# Antibody Fv variants against an MmcQ/YjbR family protein

The target was an MmcQ/YjbR family DNA-binding protein from Planctomycetota, possibly a single domain of a longer chain. The site was a largely helical surface that mixed hydrophobic and polar side chains, and the binder was an antibody Fv. All structures were modeled rather than measured, so every effect on binding is a prediction.

Target sequence: MSPSAYRKLALALPETIEHEHMGHPDFRVGGRIFATLRPDAGLGMVRLFPAQQAEFVTQAPKVFSPVPGGWGQRGATYILLKPARAASVKAALLTAWLNTAPAKLIKKFQSGQ

Starting Fv: VH: QVQLQESGPGLVAPSQSLSITCTVSGFSLSLFGVNWVRQPPGKGLEWLGMILSLGSTSYNSALKSRLSISKDNSKSQVFLKMNSLHTDDTARYYCARLIFRGFDYWGQGTTLTVSS VL: DIVLTQSPASLSASVGETVTITCRASGNIYKYLAWYQQKQGKSPQLLVYYADNLEDGVPSRFSGSGSGTQYSLKINSLQPDDFGSYYCQHIYSAPLTFGGGTKLEIK

Predicted complex (target, then binder):
């Protein structure tokens, strides 16, 4: 998928706002980053915990990989956008959003489903 | 509201198999992982295994050869199967929802007694 | 597998006292540590997540701390409702092991 399509999927999540982190777009809920985008590299990044990262990497290793170093050891996960399908990216973004959103907002999201 | 409810056979003979069902409501199994935990009488919590949102499973290393976890997202059910039961498997069995914070919702648990 | 060594195994204390329970991990768990309270005959309840954050509705007299391999749960000004069992657990990598537990009893 394109970087623009990734951006749209991230912003579709409730109360998500776009900011900038270290010169790259980032996506926040409740003031905290759950995802980033490197348009020039064709990479997304999502904040997962390590068990979730392992699940995504195992199921789609051509799309998902740990961020190198300590960030990846704590669950930060790259999404290679070019081969990525919308369903996989939506699942990863939603997972990261659920990990980051305030409990009140998660409860509201769940009741609306 | 989020709820988990375990149901199982209560009493099972040694060498037989256990099947316990966790029925969930208030959340989707396609979004959240579910874990199985047991507690023998008077003892601590023992993690048995989990099934994550995309269907990946992991198991307690000592019990892995006897355990199987599966789910049916459309029925909101998670299944724990344990083979070759021994009296040491007597415990209260819980299912719990996994989020990044830990296990935020637990069922009431169901007691399994393994006795001849 | 990461092993959690929880201490003490049991603890007697009076209402109004301050107690500390420790949890040592056999490897770095990067603050992916939770604390649970279990009252007799009840299911465990999440108290603390990511080592030092209180779950919603948990009284502020509870606090968690630590990083790396060393973690603690502190309970200030013990209340009658605080007596029961406490467990640490890591959710860093499978298996998601529990500590052995601490039974907190009224003196």
């Amino acid at each position: 998928m394109s970087p623009s399509a990734y951006r749209k999927l991230a912003l579709a999540l409730p109360e998500t706002i776009e900011h900038e982190h270290m010169g790259h777009p980032d996506f926040r809920v409740g003031g905290r980053i759950f995802a980033t985008l490197r348009p020039d590299a064709g990479l997304g990044m999502v904040r997962l915990f390590p068990a979730q990262q392992a699940e995504f990497v195992t199921q789609a290793p051509k799309v998902f990989s740990p961020v190198p170093g300590g960030w990846g050891q704590r669950g930060a996960t790259y999404i290679l956008l070019k081969p990525a399908r919308a369903a996989s990216v939506k699942a990863a973004l939603l997972t990261a959003w659920l990990n980051t959103a305030p409990a009140k907002l998660i409860k509201k999201f769940q009741s609306g489903q | 509201q989020v709820q988990l409810q375990e149901s199982g056979p209560g009493l099972v003979a040694p060498s037989q198999s256990l099947s316990i069902t966790c029925t969930v409501s208030g959340f989707s199994l396609s979004l959240f992982g579910v874990n199985w935990v047991r507690q023998p009488p008077g003892k601590g919590l023992e993690w048995l295994g989990m099934i994550l949102s995309l269907g990946s499973t992991s198991y307690n290393s000592a019990l892995k050869s006897r355990l199987s976890i599966s789910k049916d997202n459309s029925k909101s059910q998670v299944f724990l199967k344990m083979n070759s039961l021994h009296t040491d498997d007597t415990a209260r069995y819980y299912c719990a929802r996994l989020i990044f914070r830990g296990f935020d919702y637990w069922g009431q648990g169901t007691t399994l007694t393994v006795s001849s | 597998d990461i092993v959690l060594t929880q201490s003490p195994a049991s603890l007697s204390a009076s209402v109004g006292e301050t107690v500390t329970i420790t949890c040592r991990a056999s490897g770095n768990i990067y603050k992916y540590l939770a604390w649970y309270q279990q009252k007799q005959g009840k299911s465990p309840q999440l108290l603390v997540y990511y080592a030092d954050n209180l779950e919603d509705g948990v009284p502020s007299r509870f606090s968690g701390s630590g990083s790396g391999t060393q973690y603690s749960l502190k309970i200030n000004s013990l209340q009658p409702d605080d007596f029961g069992s406490y467990y640490c657990q890591h959710i860093y990598s499978a298996p998601l092991t529990f500590g052995g537990g601490t039974k907190l009893e009224i003196k």

Numbering is sequential along each chain. Binder residues carry H: (heavy) or L: (light), and target residues have no prefix. In the starting model, CDR-H2 lay against Ala51, Glu55, Phe56 and Gln59, while CDR-H1 reached Leu94, Leu98 and Gln110. CDR-H3 met Phe49 and Asn99, and the light chain covered Phe49, Pro50, Gln73 and Arg74. Each variant was compared with its parent, the best design up to that point.

## CDR-H1, CDR-H2 and CDR-L1

The mutations H:L31S and H:L54D sharply decreased predicted affinity. In the parent, H:Leu31 rested on Leu94, and H:Leu54 lay against Glu55, Phe56 and Gln59, hydrogen bonding through its backbone to Glu55 and Gln59. The variant could not be placed reliably. Both mutations removed hydrophobic surface, and the aspartate may also have been repelled by Glu55.

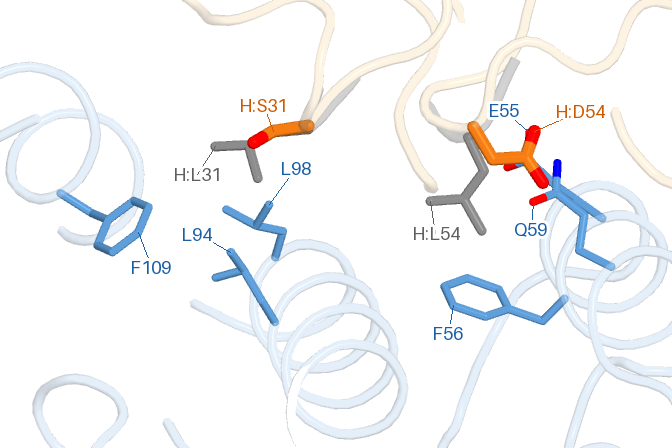
H:L54D and H:L31S laid onto the parent's pose near Glu55, Phe56, Gln59 and Leu94, with old side chains gray, new ones orange and target residues blue. Throughout, dashed lines are the polar contacts of just the one model drawn; the description keeps to bonds found in a majority of the models.

A variant with H:S56K and L:Y32M scored below the parent. H:Ser56 had hydrogen bonded to Glu55 and Gln59, whereas lysine only lay against them and Thr58, with no salt bridge to Glu55. L:Met32 kept the tyrosine's contact with Phe49 and Pro50 but lost its packing and hydrogen bond at Arg74. The Fv shifted, bringing L:Tyr50 onto Phe49 and pairing L:Asp56 with Lys107. These gains apparently did not offset the losses, which also included H:Leu98 on Phe49 and the L:Tyr30 bond to Gln73.

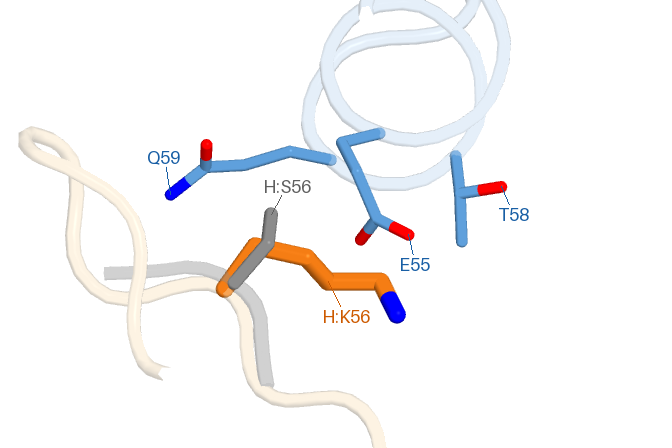
H:S56K beside Glu55, Thr58 and Gln59, with the parent laid onto the variant's pose.

With L:Y30W and L:Y32I, the Fv was much less likely to bind, by the model. Both CDR-L1 tyrosines had lain against Arg74, and L:Tyr30 had also hydrogen bonded to Gln73. No dependable binding arrangement emerged for the variant. Tryptophan may have been too bulky, and the branched isoleucine lacked the flat face that suits packing against arginine.

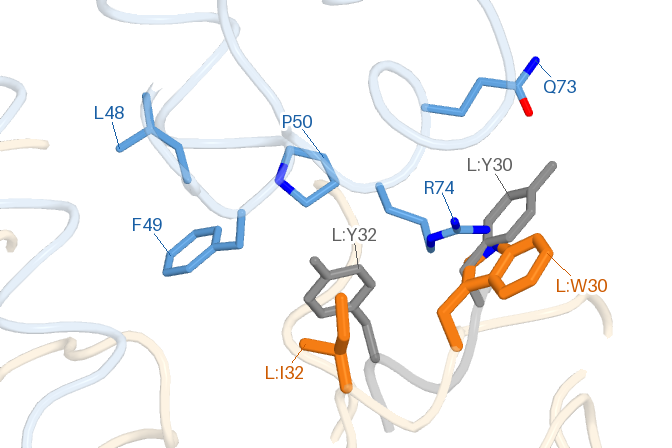
L:Y32I and L:Y30W near Phe49, Pro50, Gln73 and Arg74.

Combining H:Y105R with L:Y30H gave a variant predicted to bind far worse. H:Tyr105 in CDR-H3 had only grazed Lys107, and arginine, which shares that residue's charge, held no lasting contact. L:His30 merely brushed Gln73 and Arg74, probably lacking the reach for the tyrosine's hydrogen bond and packing.

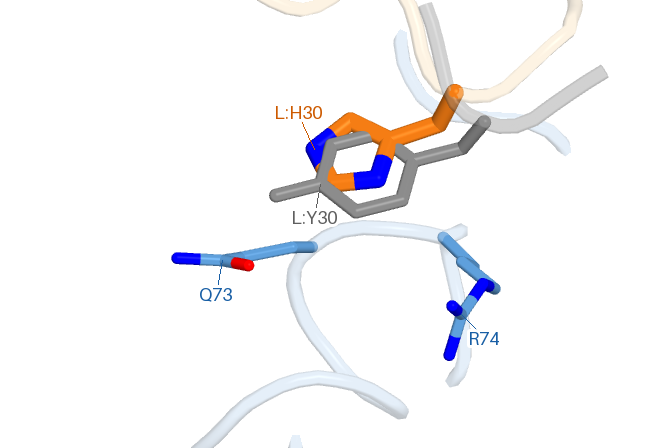
L:Y30H next to Gln73 and Arg74.

## Around Glu55 and Gln59

Predicted affinity decreased steeply with H:L52I, H:S56P and L:Y92F. In the parent, H:Leu52 sat against Ala51 and Glu55, and L:Tyr92 of CDR-L3 lay on Pro50 while hydrogen bonding to the Gln73 backbone. The variant's placement was too uncertain to assign contacts. Proline lacks the amide hydrogen and hydroxyl available to H:Ser56 for bonding with Glu55, and phenylalanine lacks the tyrosine hydroxyl, so polar anchors may have been lost on both chains.

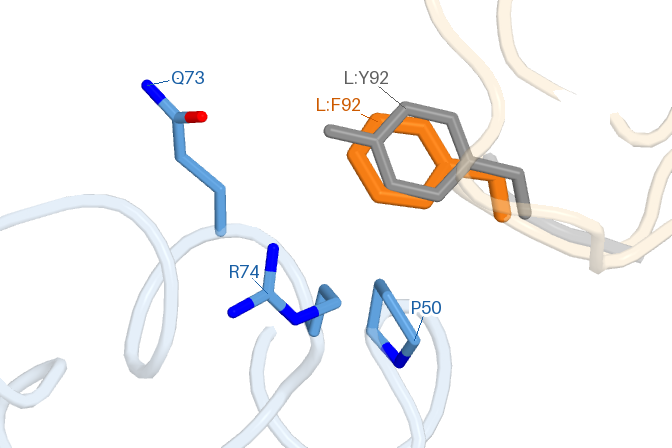
L:Y92F near Pro50, Gln73 and Arg74.

The pair H:G55Y and H:S56L left predicted affinity about unchanged, and the parent was kept. Both positions retained their backbone hydrogen bonds to Glu55. Leucine gave up the serine's side-chain bonds to Glu55 and Gln59 but packed against Ala54 and Glu55. This suggested that the hydroxyl was replaceable when the backbone bonds survived and new packing compensated.

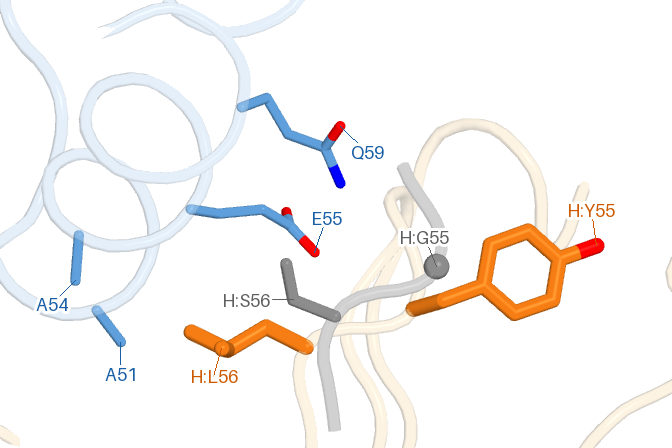
H:S56L and H:G55Y beside Ala51, Ala54, Glu55 and Gln59.

A variant carrying H:L31V, H:S53G and H:S56N was predicted to bind worse. H:Val31 still reached Leu94, and H:Gly53 formed a backbone hydrogen bond to Glu55, which the serine had scarcely touched. H:Asn56 kept a bond to Gln59 but lost those to Glu55. Elsewhere, L:Asp56 gained a salt bridge to Lys107, and H:Phe32 left Gln110. The losses at Glu55 and Gln110 plausibly outweighed the gains.

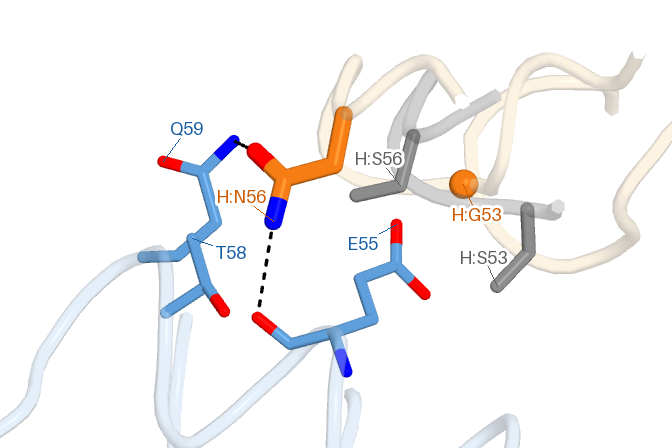
H:S56N and H:S53G near Glu55, Thr58 and Gln59.

## The aromatic contacts and CDR-H3

Introducing H:F32Y and L:Y32F greatly increased predicted affinity, and this variant became the parent. H:Tyr32 stayed on Leu98 and hydrogen bonded to Gln110, where phenylalanine had only packed. L:Phe32 remained against Pro50 and Arg74, although it lost Phe49 and the bond to the Arg74 backbone. H:Ser53 also gained a backbone bond to Glu55. A hydroxyl thus seemed useful beside Gln110 and dispensable beside Arg74, but the mutations were not tested separately.

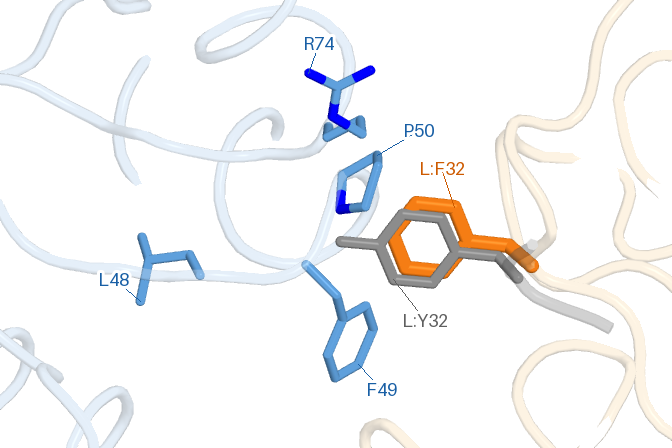
L:Y32F beside Leu48, Phe49, Pro50 and Arg74.

The combination of H:L52N, H:L54N and L:Y92M scored far below the new parent. The leucines had covered Ala51, Glu55, Phe56 and Gln59, and the tyrosine had spanned Pro50 and Gln73. The model found no convincing orientation for this Fv. Asparagine is close to leucine in size but polar, so it probably suited the Ala51 and Phe56 surfaces poorly, while methionine offered neither a ring nor a hydroxyl.

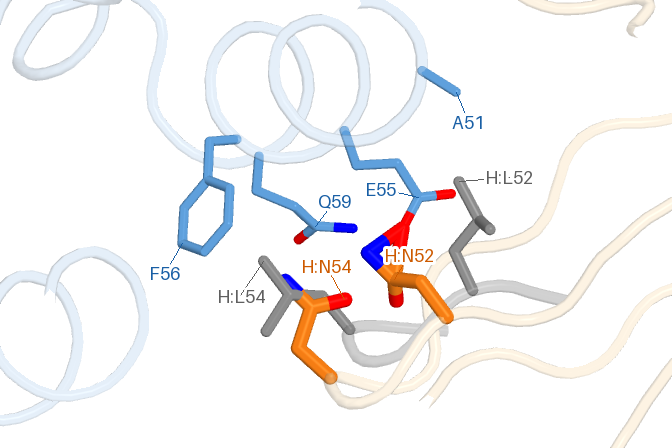
H:L54N and H:L52N near Ala51, Glu55, Phe56 and Gln59.

In CDR-H3, H:I99T and H:F100E made the Fv more likely to bind, by the model, and both were carried forward. H:Thr99 was as marginal a contact for Phe49 as the isoleucine had been, and H:Glu100 packed against Phe49 and Asn99 as the phenylalanine had. The contacts did not explain the gain, though they showed that this packing did not require a ring.

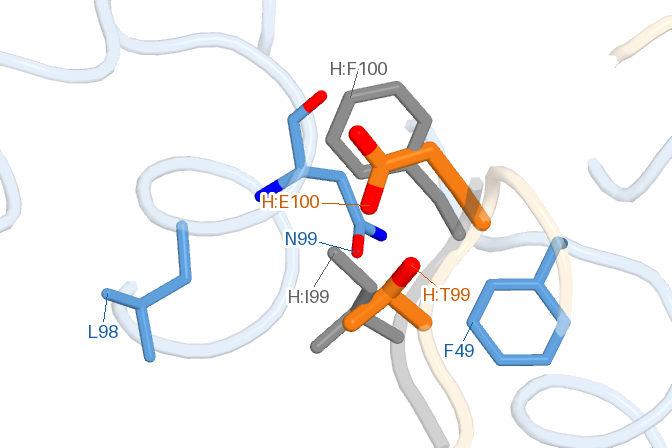
H:F100E and H:I99T near Phe49, Leu98 and Asn99.

## CDR-H2 and neighboring loops

A large decrease in predicted affinity followed H:L54W, H:G55F and L:Y50W. H:Trp54 touched Gln52, Glu55 and Phe56 but lost Gln59, and neither it nor H:Phe55 kept the backbone bond to Glu55. CDR-L2 position L:50 made no stable contact before or after. H:Leu31 gained Phe109 and Gln110, and H:Met50 reached Glu55, but H:Tyr32 and H:Ser53 lost their hydrogen bonds and H:Leu52 left Ala51. Because a ring at H:55 had been tolerated earlier, the tryptophan at H:54, alone or with its neighbor, more likely displaced the loop.

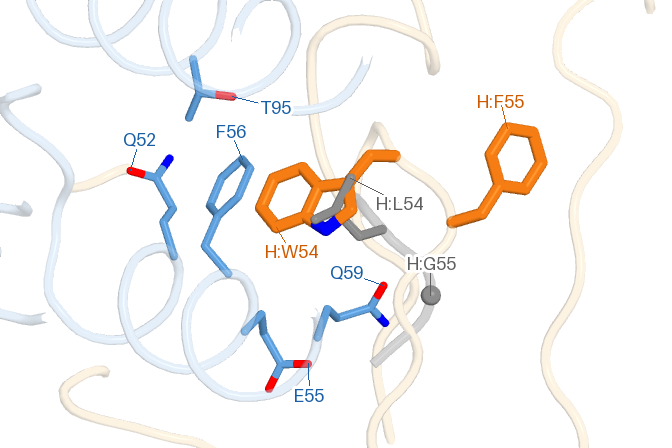
H:L54W and H:G55F beside Gln52, Glu55, Phe56 and Gln59.

The reversion H:Y32F together with H:S56E was predicted to bind worse than the parent. H:Phe32 touched Gln110 but could not hydrogen bond to it. H:Glu56 kept the backbone bond to Glu55 and a bond to Gln59, and it reached Thr58, but it lost the serine's side-chain bond to Glu55. Either the missing tyrosine hydroxyl or repulsion between the glutamates could have been responsible.

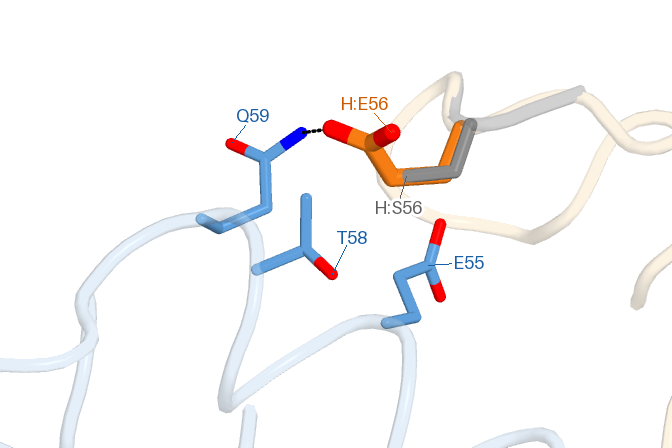
H:S56E next to Glu55, Thr58 and Gln59.

With H:L54N, H:L98I and H:E100N, the variant scored far below the parent. H:Ile98 preserved the contact with Phe49, and H:Asn100 kept its packing and added a bond to the Asn99 backbone. H:Asn54, however, no longer touched Phe56. H:Leu52 also left Ala51, and H:Gly55 and H:Ser56 lost their backbone bonds to Glu55. These losses clustered in CDR-H2, suggesting that leucine at H:54 helped seat the whole loop.

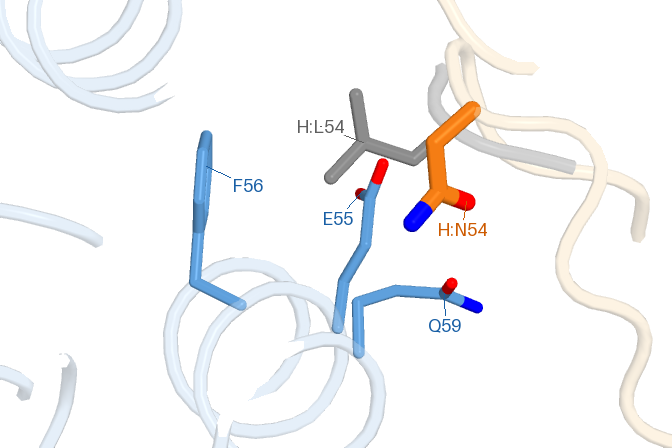
H:L54N beside Glu55, Phe56 and Gln59.

The mutations H:G26N, H:Y32S and H:S56N made binding much less likely, by the model. Position H:26 in CDR-H1 only skimmed Gln110 with either residue. H:Ser32 lost the tyrosine's bond to Gln110 and made no persistent contact, presumably because its hydroxyl could not reach. H:Asn56 retained the backbone bond to Glu55 and a bond to Gln59, but not the side-chain bond to Glu55.

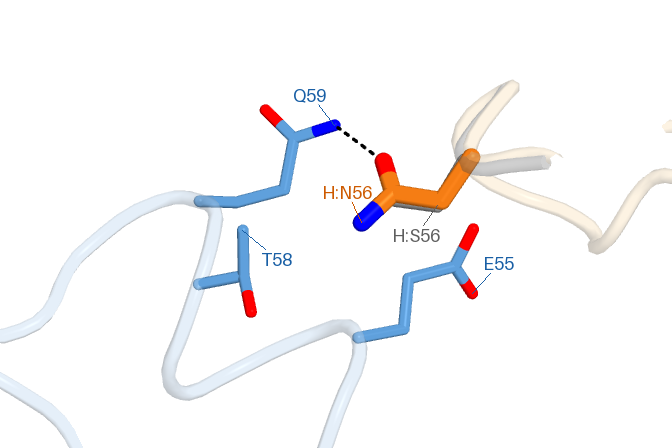
H:S56N near Glu55, Thr58 and Gln59.

## CDR-L3 and CDR-H1

Predicted affinity increased with L:A94V, L:P95V and L:L96F, and this variant replaced the parent. None of the original residues had held a stable contact with the target. L:Val94 now lightly touched Ala51 and Ala54, L:Phe96 grazed Ala51, and L:Val95 stayed clear. Larger nonpolar side chains may have filled space over the alanines, or removing proline may have altered the loop, but such faint contacts only partly explained the gain.

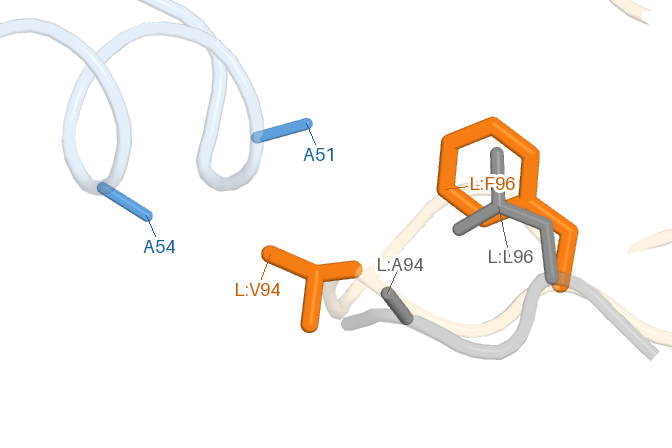
L:A94V and L:L96F near Ala51 and Ala54.

Adding H:L31F and L:S93W gave an Fv predicted to bind much worse. H:Phe31 lay against Leu94 and Leu98, as the leucine had. L:Trp93 packed on Pro50 and Ala54, whereas serine had only brushed Ala51. The added contact did not account for the decrease, although crowding by either ring was possible.

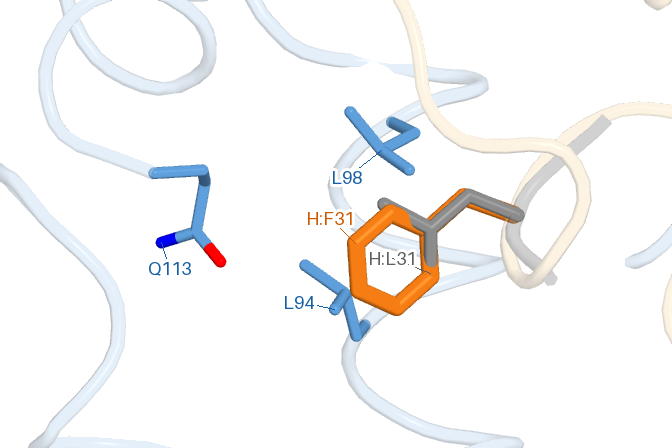
H:L31F beside Leu94, Leu98 and Gln113.

## The resulting interface

The best design carried H:F32Y, H:I99T, H:F100E, L:Y32F, L:A94V, L:P95V and L:L96F. It was predicted to bind far better than the starting Fv, and its interface was modeled with confidence.

Final Fv: VH: QVQLQESGPGLVAPSQSLSITCTVSGFSLSLYGVNWVRQPPGKGLEWLGMILSLGSTSYNSALKSRLSISKDNSKSQVFLKMNSLHTDDTARYYCARLTERGFDYWGQGTTLTVSS VL: DIVLTQSPASLSASVGETVTITCRASGNIYKFLAWYQQKQGKSPQLLVYYADNLEDGVPSRFSGSGSGTQYSLKINSLQPDDFGSYYCQHIYSVVFTFGGGTKLEIK

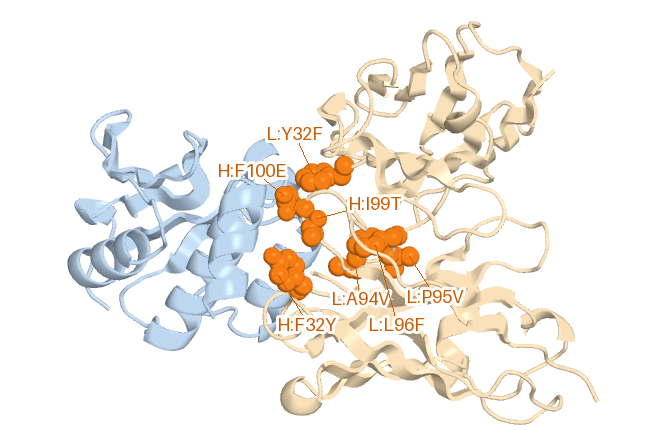
The whole final complex, with the target pale blue, the binder pale orange and side chains that differ from the start shown as orange spheres.

Because every variant combined mutations, the preferences at individual positions remained inferences. The predictions favored a CDR-H2 loop that surrounded Glu55 with hydrogen bonds from H:53 through H:56, many involving the binder's backbone. They favored leucine at H:52 against Ala51 and at H:54 against Phe56; every variant with a polar residue or tryptophan at H:54 scored far below its parent. Serine suited H:56 and leucine appeared tolerable, whereas variants with charged residues, asparagine or proline there were predicted to bind worse.

Elsewhere, the models favored leucine at H:31 against Leu94 and Leu98, and tyrosine at H:32, long enough to hydrogen bond to Gln110. H:Leu98 and H:Glu100 covered Phe49, with threonine between them. The Pro50, Gln73 and Arg74 patch was best served by tyrosines at L:30 and L:92 and a ring at L:32 that needed no hydroxyl, with nonpolar CDR-L3 residues near Ala51 and Ala54. The predictions argued against introducing tryptophan at the positions tried, shortening the side chains that reached Gln73 or Gln110, or adding contacts at the expense of the hydrogen bonds around Glu55.